# Reshaping a nanobody against a plasmid stabilization protein

The target was a plasmid stabilization protein from Bacteria candidate phyla.

Target sequence: MKVVFHKNFKKQYKKLRKKQQDKFNEQLTVFLENPFSLLLGSHPLQGRYDGCRSINVGGDLRAIYEMAEKDVAYFIAIDTHSKLYSS

Starting nanobody, numbered sequentially along the chain: EVQLLESGGGEVQPGGSLRLSCAASGFAVSSGAMSWYRQAPGKQREWVSTILSDGGTYYAESVKGRFTISRDNAKNTLYLQMSSLRAEDTAVYYCARYIFDIGSGYANGRVVWGQGTLVTVKP

Predicted complex (target, then binder):
């Protein structure tokens, strides 16, 4: 499993508080070890993020990714649930 | 500067117990997720267990109920208590820490590994 970060994800990540960044890094460790772990709260998305999945990062924070063809997870966004799903 | 050193491996009878230790330096074991991996002869390295910074733990299905991951923050040491050992648990055991550098423009994290400690469960 390989992980790649979109430019938008990197911008959003930089705006997070240190504790939130640390929690995402921890969840990313879980993801790389077992992407099916119940600790991730992984579920598919529809609409704007059709073809993507969400994982929980802690509190209301979510990270959005999609699987590329070569066992690559492509992380595209990280923000609060309300901001990710508002138009 | 970030280093991991495993110990506590050895030979054991089926059904026996061992406790592995992983001494960490250059970072606090409590500052993020810490994991155990193992590699049996002729196989790929596989994940065994992880402990999170908040103390939450999770395990590969093959070891659930038999292995317990823990840590001692004062000694900066990670542990793996193994019980009900089976022949298929024979492997070199590694502790691991992922380091991610997302904010600086790097796309990938890296894993810091220890040297490993051999566990042999006799037939």
């Amino acid at each position: 499993m390989k992980v790649v970060f979109h430019k938008n994800f990197k911008k959003q990540y930089k705006k997070l508080r240190k504790k939130q960044q640390d929690k995402f890094n921890e969840q990313l460790t879980v993801f790389l070890e077992n992407p099916f772990s119940l600790l991730l709260g992984s579920h598919p998305l529809q609409g704007r993020y059709d073809g993507c999945r969400s994982i929980n990062v802690g509190g209301d924070l979510r990270a959005i990714y999609e699987m590329a063809e070569k066992d690559v997870a492509y992380f595209i966004a990280i923000d609060t649930h309300s901001k990710l799903y508002s138009s | 500067e970030v280093q991991l050193l495993e110990s506590g491996g050895g030979e054991v009878q089926p059904g026996g117990s061992l406790r592995l230790s992983c001494a960490a330096s250059g970072f606090a074991v409590s500052s993020g997720a810490m994991s155990w991996y193992r590699q049996a002869p002729g196989k790929q390295r596989e994940w065994v267990s992880t402990i999170l910074s908040d103390g939450g733990t999770y395990y590969a299905e093959s070891v659930k109920g038999r292995f317990t991951i823990s840590r001692d923050n004062a000694k900066n040491t990670l542990y793996l208590q193994m019980s009900s050992l089976r022949a298929e648990d024979t492997a070199v055991y590694y502790c691991a820490r992922y380091i991610f550098d997302i904010g600086s423009g790097y796309a990938n994290g890296r894993v810091v590994w220890g040297q490993g400690t051999l566990v042999t469960v006799k037939p």

All structures and binding outcomes here were predicted by computer, not measured.

## Step 1: Y58N and G103L

Nanobody Y58, in CDR2, lay against target V30 and L39 and hydrogen-bonded to E33, while the backbone of G103, in CDR3, bonded to target K14. With Y58N and G103L, the design was predicted to bind more tightly and became the running best.

N58 hydrogen-bonded to target S37 and still touched L39, and L103 rested against target K10, Y13 and K14. The new polar partner, the added nonpolar surface or both may have helped.

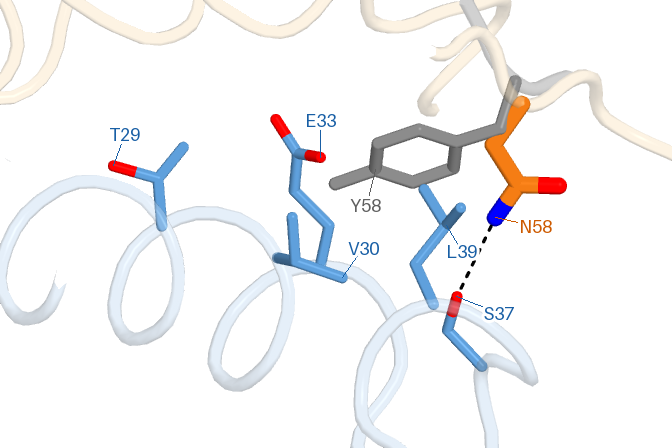
Y58N near target V30, E33, S37 and L39, with the old side chain gray, the new one orange and target residues blue. In every panel, a dashed line is a polar contact in that particular model; a bond that most other predictions lack is treated as absent in the text.

## Step 2: I102P

I102, in CDR3, nestled among the target's aromatic F5, F9, Y13 and F24. The calculation disfavored I102P, and it was dropped.

Proline lost the contact with F9. Its compact ring probably filled this hydrophobic patch less well, and may have constrained the loop.

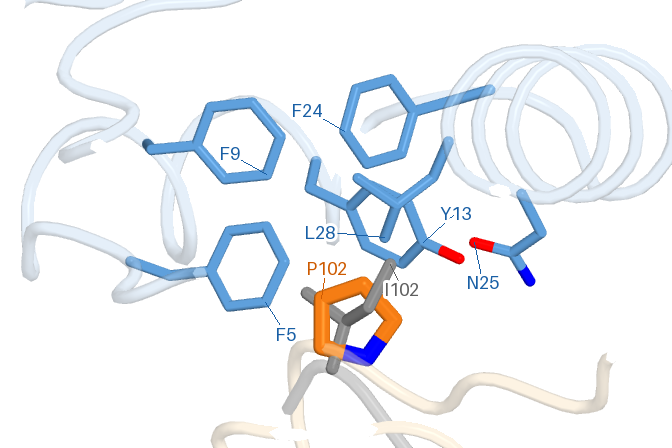
I102P among target F5, F9, Y13 and F24.

## Step 3: F100V

The ring of CDR3 residue F100 covered N25, L28, T29 and L32 on a target helix. F100V was predicted to destabilize the complex greatly and was discarded.

Valine reached only N25 and L28, suggesting that hydrophobicity was insufficient without the size to span the helical surface.

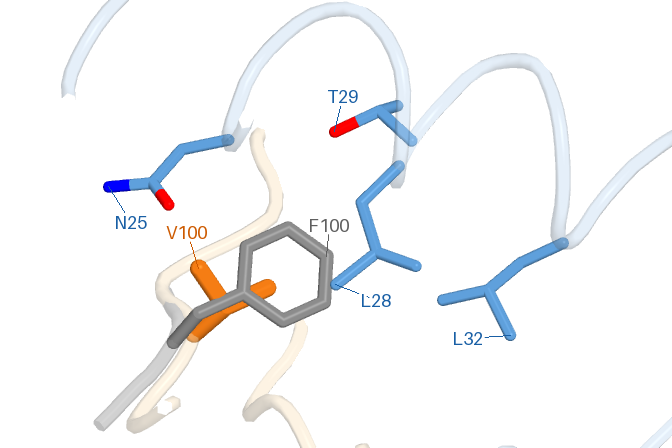
F100V beside target N25, L28, T29 and L32.

## Step 4: A107G and N108D

In CDR3, A107 grazed target V3 and F5, and N108 leaned on target K2. A107G with N108D left predicted binding about the same, so the running best stood.

Both residues retained those contacts, and D108 hydrogen-bonded to the target's V3 backbone without evident benefit.

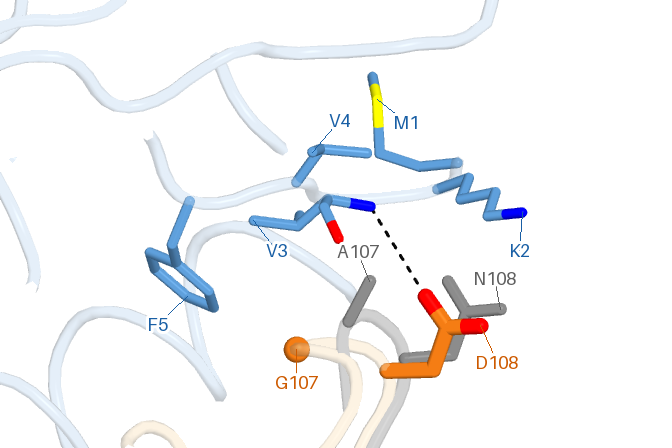
A107G and N108D near target K2, V3 and F5.

## Step 5: L52N and L103V

L52, in CDR2, touched target L39, while L103 met target K10, Y13 and K14. The calculation strongly disfavored L52N with L103V, and neither was kept.

The variant could not be placed reliably, so its contacts offered no explanation. Both replacements removed nonpolar surface, one possible cause.

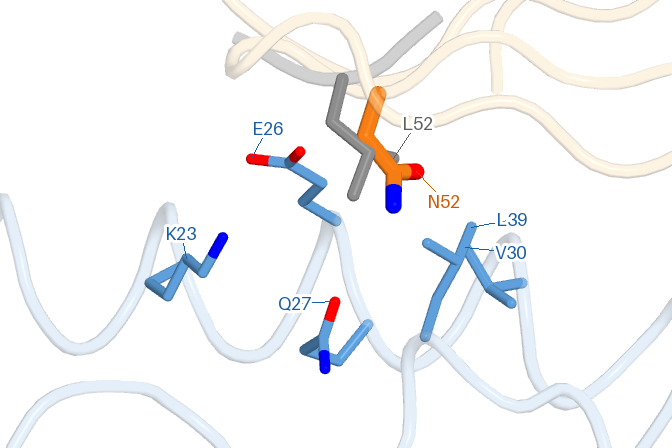
L52N with target E26, V30 and L39.

## Step 6: G56S

G56, in CDR2, had no lasting contact with the target. G56S was predicted to stabilize the complex and joined the running best.

Serine only brushed target L39, which hardly explained the gain. Being less flexible than glycine, it may have steadied the loop.

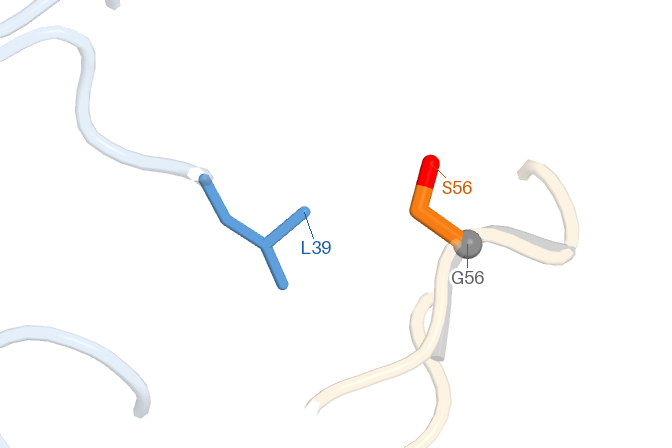
G56S beside target L39.

## Step 7: A33N and N58F

A33, in CDR1, sat against target T29, and N58 engaged target S37 and L39. The variant carrying A33N and N58F was predicted to bind far more weakly and was set aside.

No dependable arrangement emerged. Asparagine might have crowded the target helix, and the phenylalanine side chain could not replace the hydrogen bond to S37, but their effects were not separated.

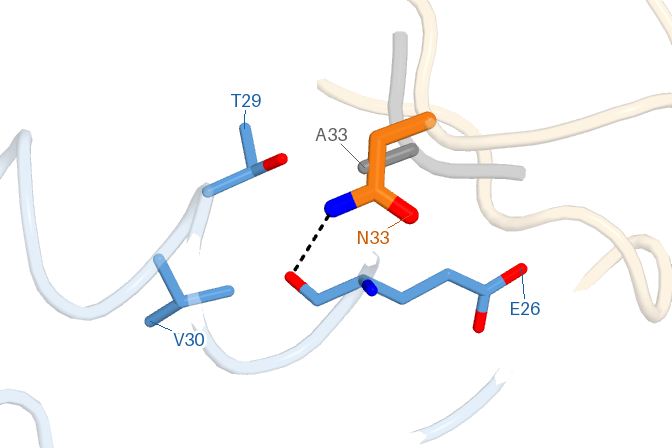
A33N with target E26, T29 and V30.

## Step 8: Y98G and L103P

In CDR3, Y98 contacted target T29 and L32, and L103 lay along target K10, Y13 and K14. Together, Y98G and L103P were heavily disfavored by the calculation and went no further.

G98 merely skimmed T29, and P103 retained only K14. The nanobody shifted, picking up contacts elsewhere but losing the hydrogen bonds from its S35 and W47 to target E33. Shrinking both side chains while altering backbone flexibility probably unsettled CDR3.

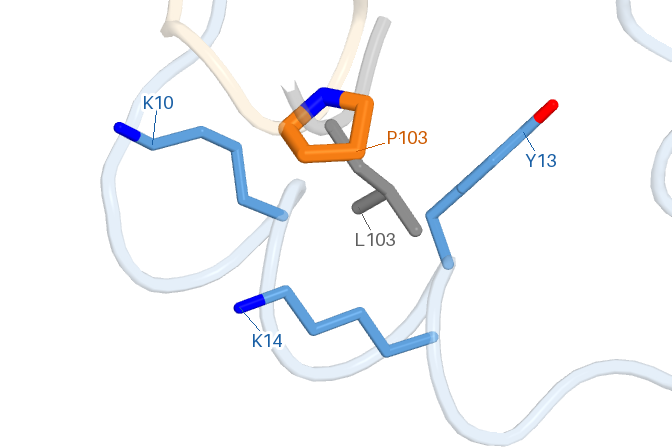
L103P beside target K10, Y13 and K14.

## Step 9: L52Y and F100L

In the running best, L52 touched target V30, and F100 spanned the target helix from N25 to L32. Much weaker binding was predicted for L52Y with F100L, so both were rejected.

The variant's position was too uncertain to read contacts from. Extra bulk at nanobody position 52 or the missing ring at 100 could have been responsible.

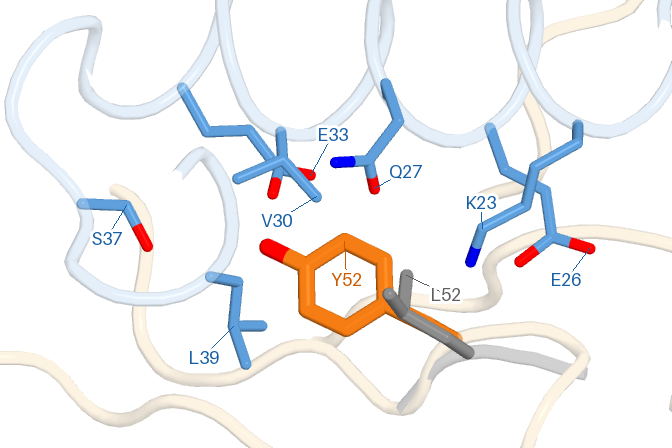
L52Y, overlaid on the earlier design's pose, near target E26, V30 and L39.

## Step 10: F100I and L103S

Nanobody F100 covered target N25, L28, T29 and L32, while L103 met target K10, Y13 and K14. F100I with L103S was predicted to destabilize the complex severely, leaving the running best in place.

Like valine earlier, isoleucine missed T29 and L32, and serine kept just a faint contact with K10. Thinner packing on both target helices was the likely cost.

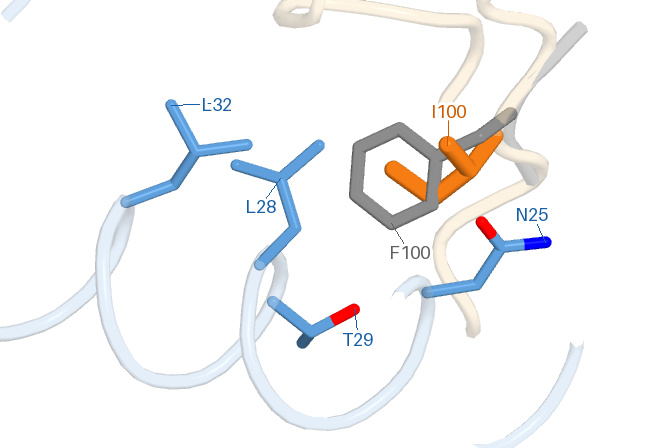
F100I beside target N25, L28, T29 and L32.

## Step 11: Y98R and A107G

Nanobody Y98 rested on target T29 and L32, and A107 now lay against target F5. The calculation favored Y98R with A107G, making this the running best.

R98 kept L32, plausibly through its aliphatic stem, and G107 lightly touched target V3, F5, L28 and L32. Nanobody A33 and N108 gained hydrogen bonds to target E26 and M1, respectively, and nanobody T50 settled against target E33, although I102 lost target F24. The benefit may have come from this wider adjustment, and neither replacement was tested alone.

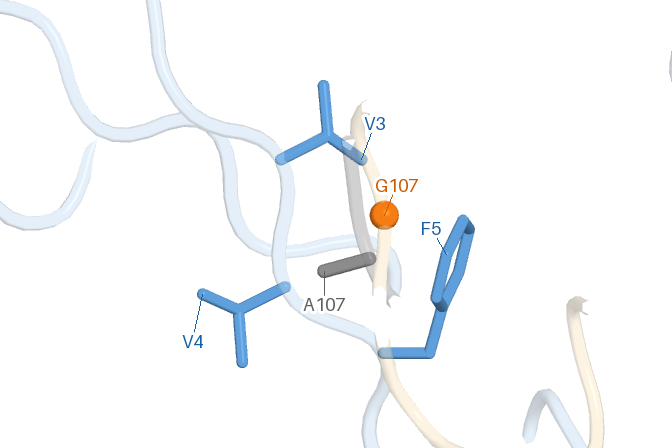
A107G near target V3, V4 and F5.

## Step 12: S35H

S35, in CDR1, hydrogen-bonded to target E33. With S35H, the nanobody was predicted to bind much more weakly, and serine stayed.

Histidine lost that bond and only grazed target T29. Nanobody W47 also parted from target E33, and A33 from target T29, suggesting that the bulky ring disrupted a closely fitted polar network.

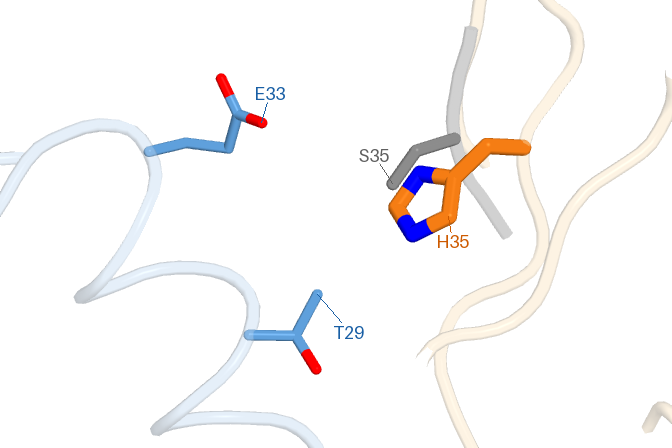
S35H near target T29 and E33.

## Step 13: T57Y and I102V

T57, in CDR2, brushed target L39, and I102 contacted target F5 and Y13. The calculation was essentially indifferent to T57Y with I102V, and neither was adopted.

Y57 still scarcely reached L39, while V102 met target F5, F9 and Y13. A smaller branched side chain apparently sufficed for the aromatic patch, at least in this pairing.

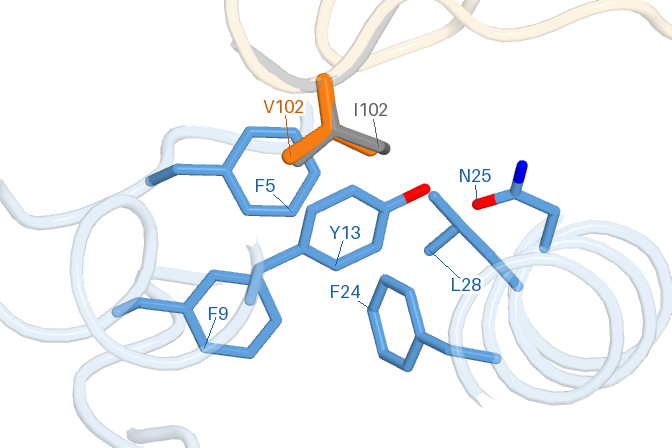
I102V among target F5, F9, Y13 and F24.

## Step 14: S56G and G107K

By now, nanobody S56 sat against target L39, while G107 skimmed target V3, F5, L28 and L32. S56G with G107K was predicted to destabilize the complex and was not retained.

Glycine lost L39, lysine made only glancing contacts, and nanobody N108 lost its bond to the target's M1 backbone. Undoing step 6 probably contributed, though lysine may have too.

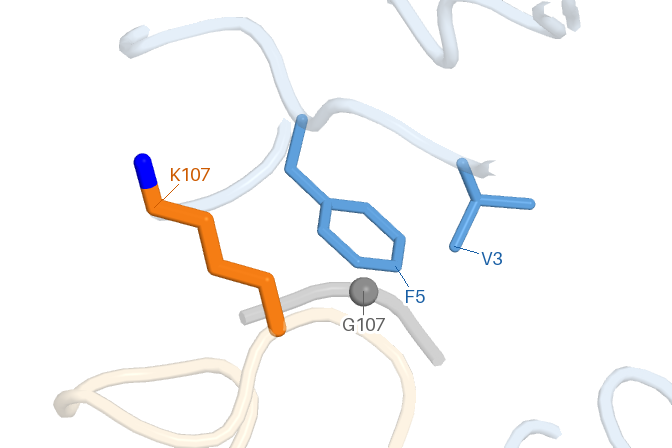
G107K near target V3 and F5.

## Step 15: S56G and N58Y

Nanobody S56 and N58 both touched target L39, with N58 also bonding to target S37. Restoring the starting residues through S56G and N58Y gave weaker predicted binding, so the running best held.

Y58 touched target V30 and L39 without bonding to S37, and G56 made no stable contact. Nanobody S35, W47 and T50 lost their hydrogen bonds to target E33, which a new bond from framework Y37 apparently did not offset.

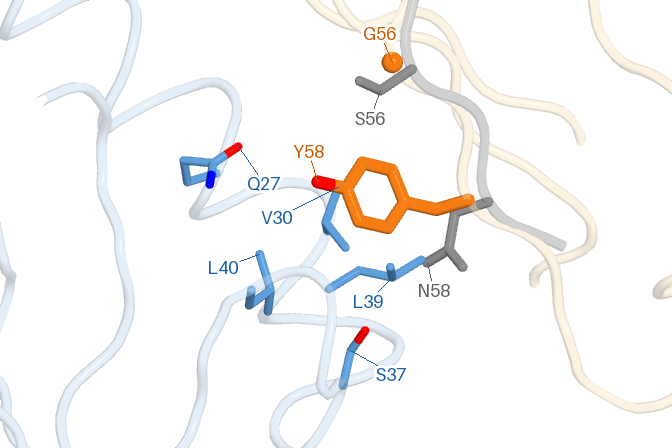
N58Y and S56G near target V30, S37 and L39.

## Step 16: S56D and G107S

Nanobody S56 contacted target L39, and G107 lay loosely by target V3, F5, L28 and L32. Predicted stability hardly moved with S56D and G107S, which were not carried forward.

D56 preserved the L39 contact, and S107 touched target V3 and hydrogen-bonded to its backbone. That bond may simply have replaced one to water.

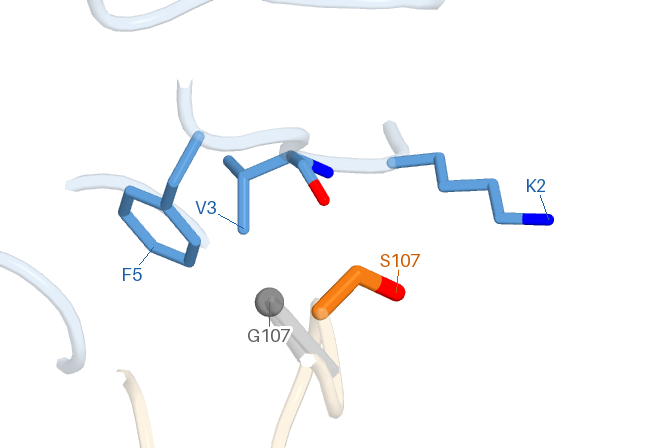
G107S near target K2, V3 and F5.

## What the predictions favored

The overall best design came from step 11. It carried G56S, Y58N, Y98R, G103L and A107G, and was predicted to bind far more tightly than the start, with a confidently modelled interface.

Final sequence: EVQLLESGGGEVQPGGSLRLSCAASGFAVSSGAMSWYRQAPGKQREWVSTILSDGSTNYAESVKGRFTISRDNAKNTLYLQMSSLRAEDTAVYYCARRIFDILSGYGNGRVVWGQGTLVTVKP

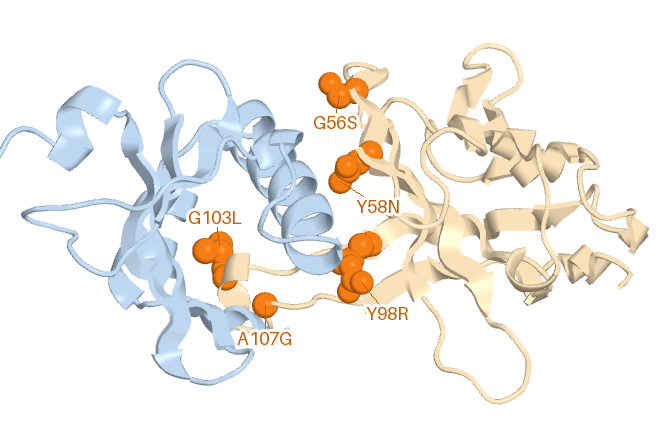
The final complex, with the target pale blue, the nanobody pale orange and side chains that differ from the start as orange spheres.

The predictions favored a hydrophobic CDR3 face against the target's helices: a large aromatic F100 across target N25, L28, T29 and L32, a branched aliphatic residue at 102 against target F5 and Y13, and leucine at 103 along target K10, Y13 and K14.

They also favored preserving the hydrogen bonds from nanobody S35, W47 and T50 to target E33, and from A33 and S53 to target E26. Around target S37 and L39, the preferred CDR2 combined nonpolar L52 with small, polar S56 and N58. Nanobody position 98 accepted arginine alongside G107, while 57, 107 and 108 appeared to allow some variation.

The clearest nanobody changes to avoid were a smaller side chain at 100, bulk at 35, proline at 102 and glycine at 56. Replacing A33, L52 or L103, or cutting position 98 down to glycine, was also disfavored, although each was tested only alongside another replacement.